Substitutions in an antibody Fv modelled against a Cupriavidus immunity protein

The target is immunity protein 45 of a polymorphic toxin system from Cupriavidus.

Target sequence: MMKIRKLLDIRERSIRYGSVFRVLGKWPYEPLVDFLLVYSPGCDRKSNLVVSTGHKAGLIMERLPLESSLEHGANGISTKWAISNWDEWIYPDCPIEDVFVID

Starting Fv, with the heavy chain (HC) and light chain (LC) each numbered sequentially: VH: EVQLVESGAEVKKPGSSVKVSCMASGGTIIFDIVSWVRQAPGQGLEWMGGIFVIYKTTNYAQKFQGRVTITADASTSTVYMELSSLRSEDTAVYYCARRNAGSRDPSLPYALDVWGQGTTVTVSS VL: QSALTQPASLSGSPGQSITISCSGSSSNIGDNNFISWYQQHPGKAPKLIIYDVSKRASGVSDRLSGSKSGTTASLTISGLQAEDEADYYCSSLLDYIYTVFGGGTKLTVL

A model of the two together, with the target as the first chain:
């Protein structure tokens, strides 16, 4: 069962790999665009966002810095980091209050 | 598959209001953009307005601006259309129809792929 | 009154091909506007048949095809059959919510 929450309402310390950030698109592009949070073993930047819907599906849109992870084997990225760094690192074209997480 | 089921037929007097419901079953509408489209007897389809459910943003055809209000209750998967100051010209079948903004098909979010059965509203003087 | 112009009626014989036009301004049928076609049999709700100009909806016969040239979209039905007798509407999406419809075409199969 899918759980849909505003990013700003998430209380858990981490957003797990396999979670989806669903964001408002820009006309005339798809109205909702999904960024899948993936783990990339063997890379310096192990947490990546992949566009998983629409015409650009498959694009690695961002490789997140090591600071995005919680210490010691986090199974995702820090919620606090994602909120604080949304505009700089993730997708400023969608205001953070319009971002949903699906897990 | 998602189905849209509309509320039953209404008979109304001029000057009153009508509120038609559109309930989704077999899925959720939270990621849908739902339109209301009416059809007067013997006439074509006329778009009235719509709502992007997750953001609760609306847009309305100029002809109906000020008389129509579209709202949604995501917890019950229901969209409502209220038309006020009814006139005999408002006698029509009222359809709800949706676009699936969360579709994996890159083109389907732009098309009304599921329609309700229609609700007949009769405004008699 | 309609933002999109369609012929009011067309007719054809079984086995023939027929094309329904849908014309608009560049703001209604431009590069960023998404064109859909709907079929409506008497007493029934409309049904999506063509979207994104030329893509067939699930379960729709390959006798139906769509195209666009300039500011005119076209629906072509080849090998006309009695079941094709219906009203046909084109539609364009002007933003994520705002939709316009053509006036509709009544297709008669004689």
């Amino acid at each position: 069962m899918m759980k849909i929450r505003k990013l700003l309402d998430i209380r858990e310390r981490s957003i797990r790999y396999g979670s989806v950030f669903r964001v408002l698109g820009k006309w005339p592009y798809e109205p909702l665009v999904d960024f899948l949070l993936v783990y990339s073993p063997g890379c310096d930047r192990k947490s990546n966002l992949v566009v998983s819907t629409g015409h650009k599906a498959g694009l690695i849109m961002e490789r997140l810095p090591l600071e995005s992870s919680l210490e010691h084997g986090a199974n995702g990225i820090s919620t606090k980091w994602a909120i604080s760094n949304w505009d700089e690192w993730i997708y400023p074209d969608c205001p953070i209050e319009d971002v949903f997480v699906i897990d | 598959e998602v189905q849209l089921v509309e509320s039953g037929a209404e008979v109304k007097k001029p000057g009153s209001s009508v509120k038609v419901s559109c309930m989704a079953s077999g899925g959720t509408i939270i990621f849908d953009i739902v339109s209301w489209v009416r059809q007067a007897p013997g006439q074509g389809l006329e778009w009235m307005g719509g709502i992007f459910v997750i953001y609760k943003t609306t847009n309305y055809a100029q002809k109906f601006q000020g008389r129509v209000t579209i709202t949604a209750d995501a917890s019950t998967s229901t969209v409502y259309m209220e038309l006020s100051s009814l006139r005999s010209e408002d006698t029509a079948v009222y359809y709800c129809a949706r676009r699936n903004a969360g579709s994996r098909d890159p083109s389907l979010p732009y098309a009304l792929d599921v329609w309700g059965q229609g609700t007949t509203v009769t405004v008699s003087s | 009154q309609s933002a999109l112009t369609q012929p009011a009626s067309l007719s054809g014989s079984p086995g023939q091909s027929i094309t329904i036009s849908c014309s608009g301004s560049s703001s209604n049928i431009g590069d960023n506007n998404f064109i859909s076609w709907y079929q409506q049999h008497p007493g029934k709700a409309p049904k999506l048949i063509i979207y994104d100009v030329s893509k067939r909806a699930s379960g729709v016969s390959d006798r139906l095809s769509g195209s666009k040239s300039g500011t005119t979209a076209s629906l072509t039905i080849s090998g006309l059959q009695a079941e094709d007798e219906a009203d046909y509407y084109c539609s364009s999406l002007l933003d994520y919510i705002y939709t316009v419809f053509g006036g509709g075409t009544k297709l008669t199969v004689l």

All structures and effects on binding described here come from computation, and none has been measured experimentally.

The first mutant combines HC Gly102 to Leu with LC Leu93 to Ser, and it ranks lower than the starting Fv, which remains the template. In CDR-H3, the glycine only grazes target Arg22 and Leu32, whereas leucine rests against both, and nearby HC Ala101 and Arg104 gain backbone hydrogen bonds to the target. In CDR-L3, however, Leu93 lies against target Trp27, and serine keeps no stable contact. HC Tyr110 also loses its hydrogen bond to the backbone of target Pro28. The loss of nonpolar cover for the tryptophan may outweigh the gains in the heavy chain.

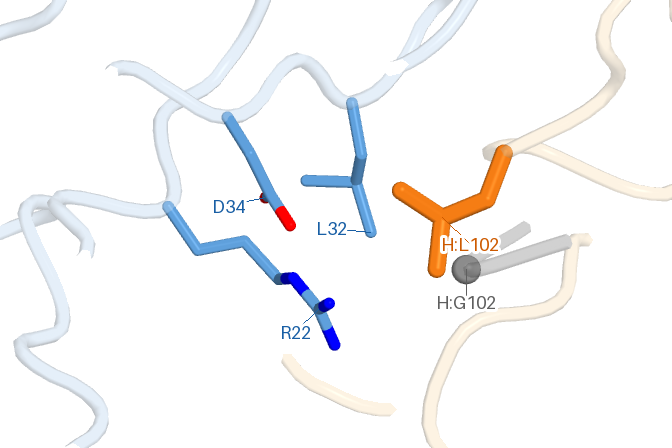
HC Gly102 to Leu beside target Arg22, Leu32 and Asp34, with the old residue in gray, the new one in orange and target residues in blue. The close-ups each come from a single predicted structure, whose polar contacts are dashed; the text follows the consensus of the predictions, so the two can differ.

Pairing HC Gly102 to Leu with HC Ser103 to Ala increases predicted affinity, and this mutant becomes the template. The leucine again meets target Arg22 and Leu32, while HC residue 103 makes no lasting contact as either serine or alanine. HC Phe31 loses contact with target Ile102. The gain plausibly comes from placing a hydrophobic side chain where glycine offers none, although an indirect effect of the alanine cannot be excluded. The comparison also points to LC Ser93 as the likely liability in the preceding mutant.

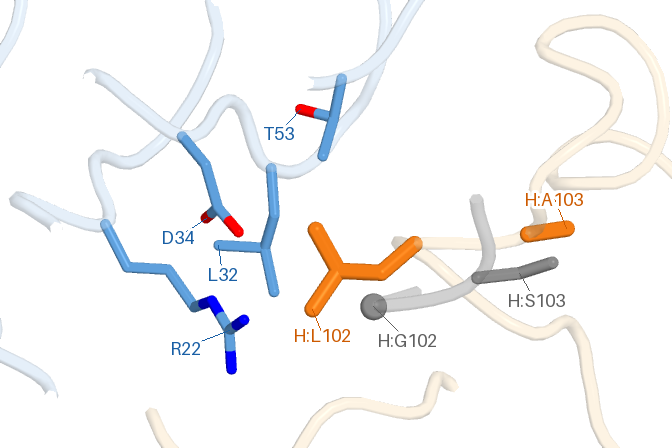
HC Gly102 to Leu and HC Ser103 to Ala, with target Arg22, Leu32, Asp34 and Thr53.

LC Asp95 to Glu together with LC Tyr96 to Gly gives a far poorer predicted binder, and the template is kept. In the template, Tyr96 of CDR-L3 lies along the target loop from Gly25 to Pro31 and hydrogen-bonds to its backbone, while LC Asp95 only brushes target Trp27. The mutant cannot be placed reliably on the target, so its contacts are unknown. Removing the aromatic ring, and perhaps loosening CDR-L3 with a glycine, seems a likelier cause than lengthening a peripheral acidic side chain.

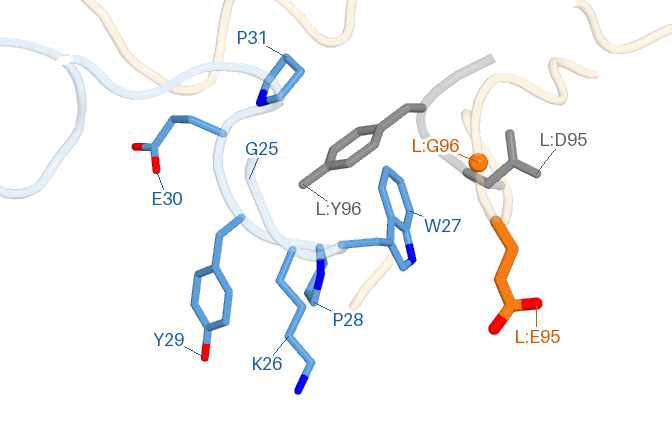
LC Tyr96 to Gly and LC Asp95 to Glu, superimposed on the template's pose, with target Gly25 through Pro31.

With LC Leu93 to Val and LC Asp95 to Val, predicted affinity decreases sharply, and neither is retained. Both template residues lie near target Trp27, the leucine in firm contact and the aspartate at the margin. No dependable binding orientation emerges for the mutant. Valine is shorter than leucine and branches close to the backbone, so it may fail to reach the indole ring or may alter the shape of CDR-L3.

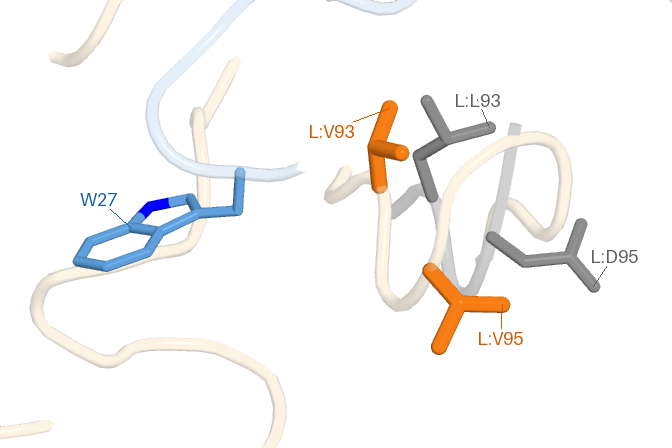
LC Leu93 to Val and LC Asp95 to Val, with target Trp27.

The mutant carrying HC Phe52 to Val and HC Leu102 to Glu ranks far lower and is set aside. Phe52 in CDR-H2 covers a hydrophobic patch formed by target Leu24, Pro31 and Leu32. Valine makes no steady contact there, and HC Tyr55 loses touch with target Phe100. HC Glu102 forms a salt bridge with target Arg22 but gives up target Leu32. The new charge pair apparently cannot compensate for the nonpolar contact lost at the two positions.

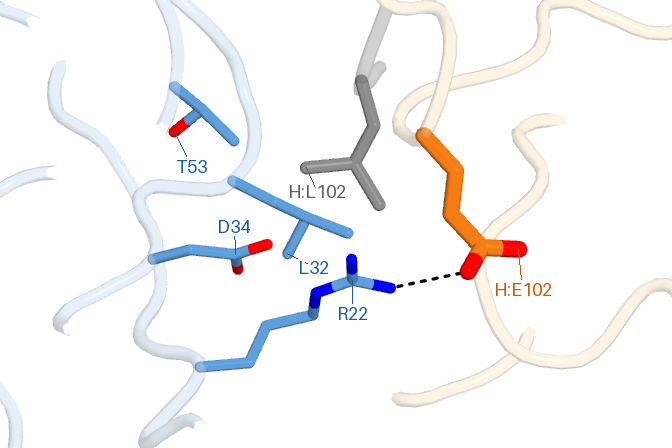
HC Leu102 to Glu, with target Arg22, Leu32, Asp34 and Thr53.

Combining HC Ile33 to Trp, HC Phe52 to Ile, HC Tyr55 to Trp and LC Leu93 to Phe yields a much poorer predicted binder, leaving the template unchanged. Before substitution, HC Ile33 and Phe52 both touch target Pro31, and LC Leu93 meets target Trp27. HC Tyr55 sits among target Leu24, Leu32, Asp98 and Phe100, hydrogen-bonding to the backbones of Leu24 and Asp98. The modelled complex is too uncertain to show the new contacts. Three substitutions add bulk and may crowd the interface, while the fourth removes a ring, but their effects cannot be separated.

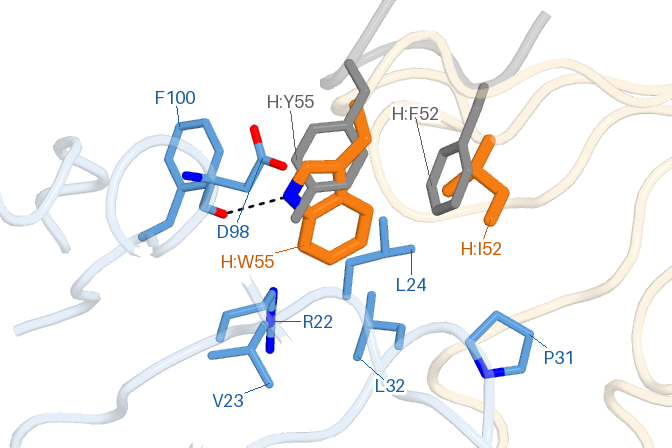
HC Tyr55 to Trp and HC Phe52 to Ile, with target residues including Leu24, Pro31, Leu32, Asp98 and Phe100.

HC Ile29 to Leu with LC Tyr96 to Trp leaves predicted affinity about the same, and the template stands. HC residue 29, in CDR-H1, has no stable target contact in either form. The tryptophan stays against target Trp27, Tyr29, Glu30 and Pro31 but lacks the tyrosine's hydrogen bonds to the loop backbone. HC Tyr110 also loses its contact with target Trp27 and some of its hydrogen bonds. That these losses are tolerated suggests that aromatic coverage of this loop matters more than particular polar contacts.

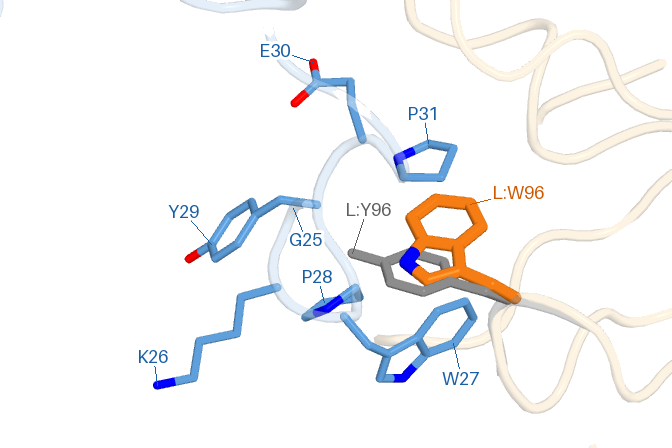
LC Tyr96 to Trp, with the target loop from Gly25 to Pro31.

A mutant with HC Tyr55 to Arg, HC Leu102 to Pro, LC Phe34 to Pro and LC Asp95 to Asn ranks far lower and is not carried forward. HC Arg55 keeps only target Leu24, losing the tyrosine's hydrogen bonds and its contacts with target Leu32, Asp98 and Phe100. HC Pro102 retains target Leu32 but not Arg22, and LC Pro34, in CDR-L1, retains target Trp27 but not Pro28. LC residue 95 remains marginal. Contact thus thins across both chains, which probably explains the drop, and the prolines may also constrain the backbone unfavorably.

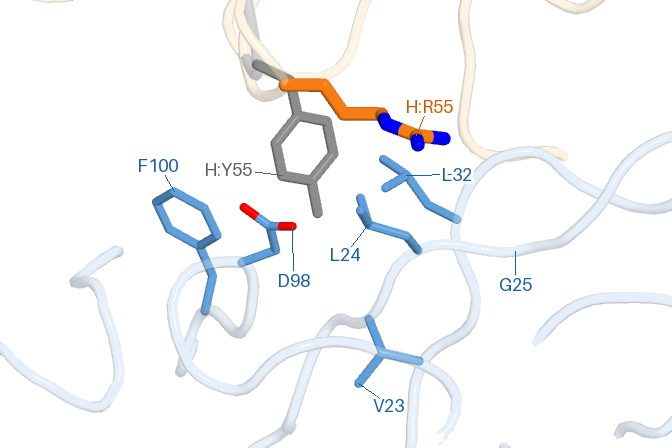
HC Tyr55 to Arg, with target Val23, Leu24, Gly25, Leu32, Asp98 and Phe100.

HC Pro109 to Ala and LC Asp95 to Ser together produce a better predicted binder, which becomes the template. The alanine in CDR-H3 touches target Pro31 as the proline does, and the serine, like the aspartate, only skims target Trp27. The contacts therefore do not explain the improvement. Greater backbone freedom or the removal of a negative charge could contribute, but neither substitution is tested alone.

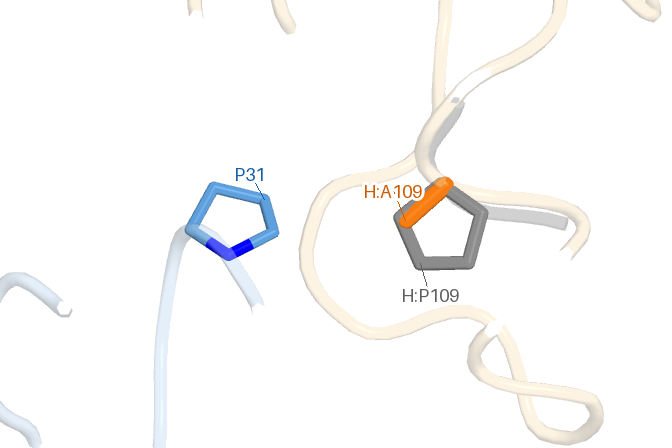
HC Pro109 to Ala, with target Pro31.

When HC Phe31 to Glu, HC Ala101 to Met, LC Ser95 to Met and LC Tyr96 to Trp are introduced together, predicted affinity decreases greatly, and the template is kept. In the template, HC Phe31 lies against target Ile4, Arg22 and Leu32, and HC Ala101 fits against target Pro31 and Leu32. The mutant has no reliable placement. Because LC Trp96 is tolerated in an earlier mutant and LC residue 95 is peripheral, suspicion falls on the heavy chain. There, glutamate puts a charge on a largely nonpolar patch, and methionine may be too large for the alanine's space.

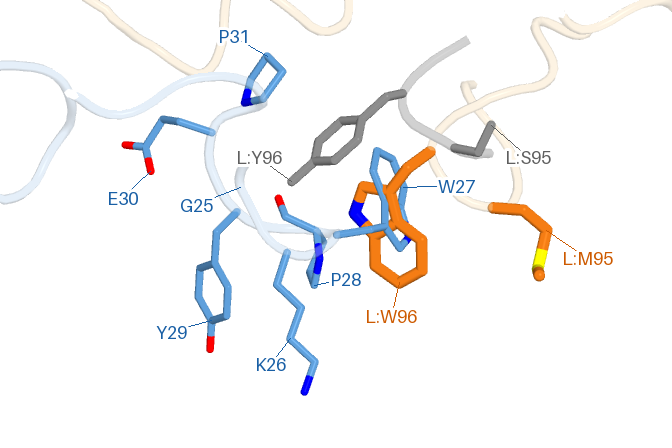
LC Tyr96 to Trp and LC Ser95 to Met, superimposed on the template's pose, with target Gly25 through Pro31.

The combination of HC Tyr110 to His, LC Phe34 to His, LC Ser95 to Asp and LC Tyr96 to Phe ranks higher and is adopted as the template. LC Phe96 lacks the tyrosine's hydrogen bonds but still covers target Leu24 and most of the adjoining loop. LC His34 stays against target Trp27 and adds a hydrogen bond to the backbone of target Pro28, a residue that LC Asn32 now also contacts. HC His110 only grazes the loop to which the tyrosine hydrogen-bonds, and LC Asp95 restores the starting residue. The new CDR-L1 interactions may help, but with so much lost elsewhere, the contacts explain the gain only in part.

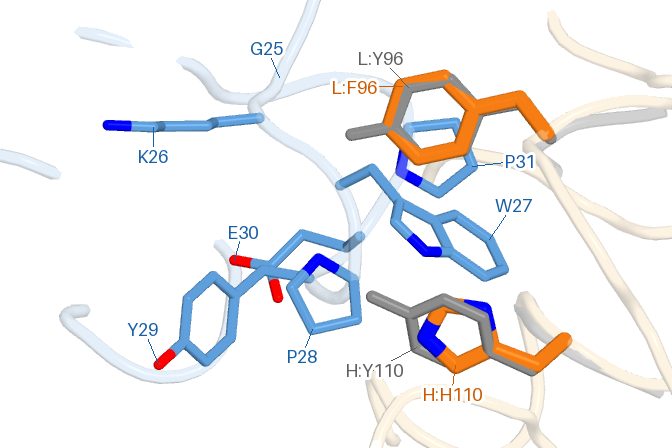
LC Tyr96 to Phe and HC Tyr110 to His, with the target loop from Gly25 to Pro31.

HC Phe52 to Ile with LC Leu94 to Phe makes a far poorer predicted binder, and both are discarded. The template's HC Phe52 spans target Leu24, Pro31 and Leu32, whereas LC Leu94 scarcely reaches target Trp27. The mutant's binding mode is unresolved. The result fits a need for a broad, flat ring at HC position 52, although added bulk in CDR-L3 could also be responsible.

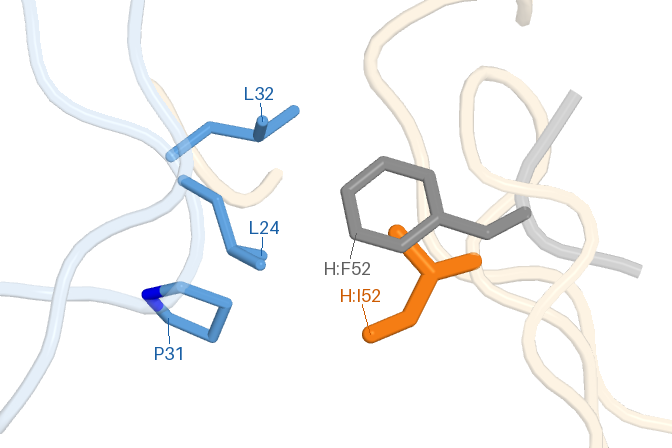
HC Phe52 to Ile, with target Leu24, Pro31 and Leu32.

For HC Phe52 to Val with LC Leu93 to Tyr, predicted affinity decreases steeply, so the template is unchanged. The valine reaches target Leu32 but not Leu24 or Pro31. The tyrosine loses the leucine's contact with target Trp27 and only brushes target Pro31. HC Ala101 and LC Asn32 also part from the target loop, while HC Phe31, Tyr55 and Leu102 gain contacts on the target's strands. The Fv appears to shift toward the strands at the expense of the loop.

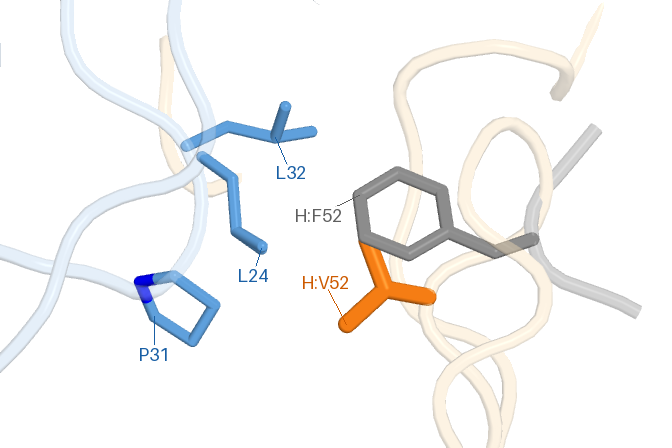
HC Phe52 to Val, with target Leu24, Pro31 and Leu32.

A mutant pairing HC Tyr55 to Ser with LC Leu94 to Ala ranks far lower and is not retained. Serine still touches target Leu24, but the hydrogen bonds to the target backbone and the contacts with target Leu32, Asp98 and Phe100 disappear. LC residue 94 remains marginal, with small rearrangements among neighboring light-chain contacts. The loss at HC position 55 is the likelier cause, since serine offers a hydroxyl without the tyrosine's reach or ring surface.

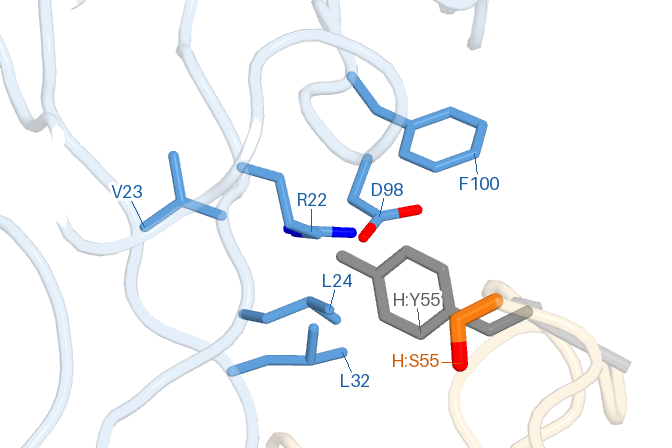
HC Tyr55 to Ser, with target Arg22, Val23, Leu24, Leu32, Asp98 and Phe100.

With HC His110 to Tyr and LC Phe96 to Trp, the mutant ranks about level with the template, which is kept. The restored tyrosine rests on target Tyr29 and hydrogen-bonds to its backbone and to target His55. The tryptophan hydrogen-bonds to the backbone of target Gly25 and covers target Trp27 through Pro31, but no longer lies against target Leu24 or Lys26. The added hydrogen bonds bring no clear predicted benefit, consistent with this loop accepting several aromatic arrangements.

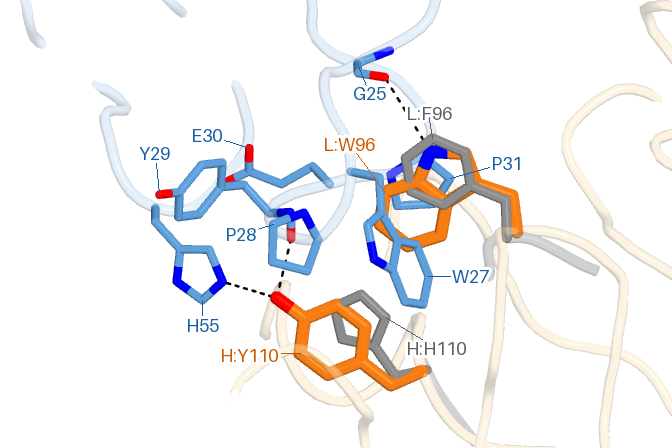
LC Phe96 to Trp and HC His110 to Tyr, with target Gly25, Trp27 through Pro31, and His55.

The best design overall carries HC Gly102 to Leu, HC Ser103 to Ala, HC Pro109 to Ala, HC Tyr110 to His, LC Phe34 to His and LC Tyr96 to Phe. It ranks far higher than the starting Fv, and its interface is predicted with confidence.

Final sequence: VH: EVQLVESGAEVKKPGSSVKVSCMASGGTIIFDIVSWVRQAPGQGLEWMGGIFVIYKTTNYAQKFQGRVTITADASTSTVYMELSSLRSEDTAVYYCARRNALARDPSLAHALDVWGQGTTVTVSS VL: QSALTQPASLSGSPGQSITISCSGSSSNIGDNNHISWYQQHPGKAPKLIIYDVSKRASGVSDRLSGSKSGTTASLTISGLQAEDEADYYCSSLLDFIYTVFGGGTKLTVL

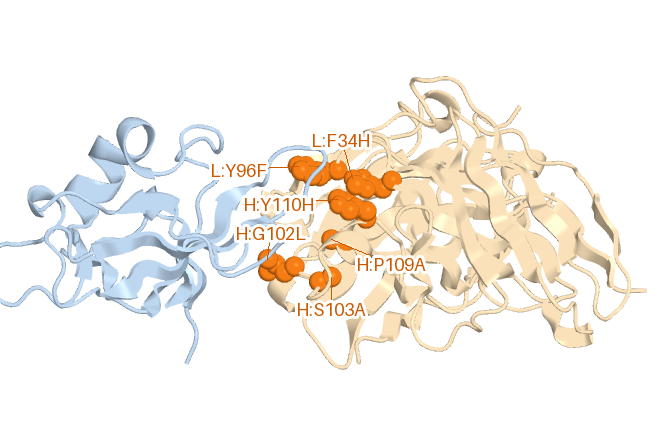
The whole final complex, with the target in pale blue, the Fv in pale orange and the side chains that differ from the start as orange spheres.

The predictions favor a binder that covers two adjoining target surfaces with mostly nonpolar side chains. On the strands bearing target Arg22, Leu24, Leu32 and Phe100, they favor a phenylalanine ring at HC position 52 and a tyrosine at HC position 55 that also reaches the target backbone. HC Phe31, a small HC Ala101 and a hydrophobic HC Leu102 complete this patch. On the target loop from Gly25 to Pro31, they favor leucine at LC position 93 against target Trp27, a ring such as histidine at LC position 34, and an aromatic residue at LC position 96, where the hydroxyl appears dispensable. HC position 110 accommodates histidine or tyrosine, and LC position 95 aspartate or serine.

The predictions disfavor mutants with valine or isoleucine at HC position 52, glycine at LC position 96, glutamate or proline at HC position 102, or any tested replacement of HC Tyr55 or LC Leu93. Because every mutant carries at least two substitutions, these preferences are inferred from combinations. Taken together, they favor preserving close hydrophobic and aromatic fit over trading it for a salt bridge or additional hydrogen bonds.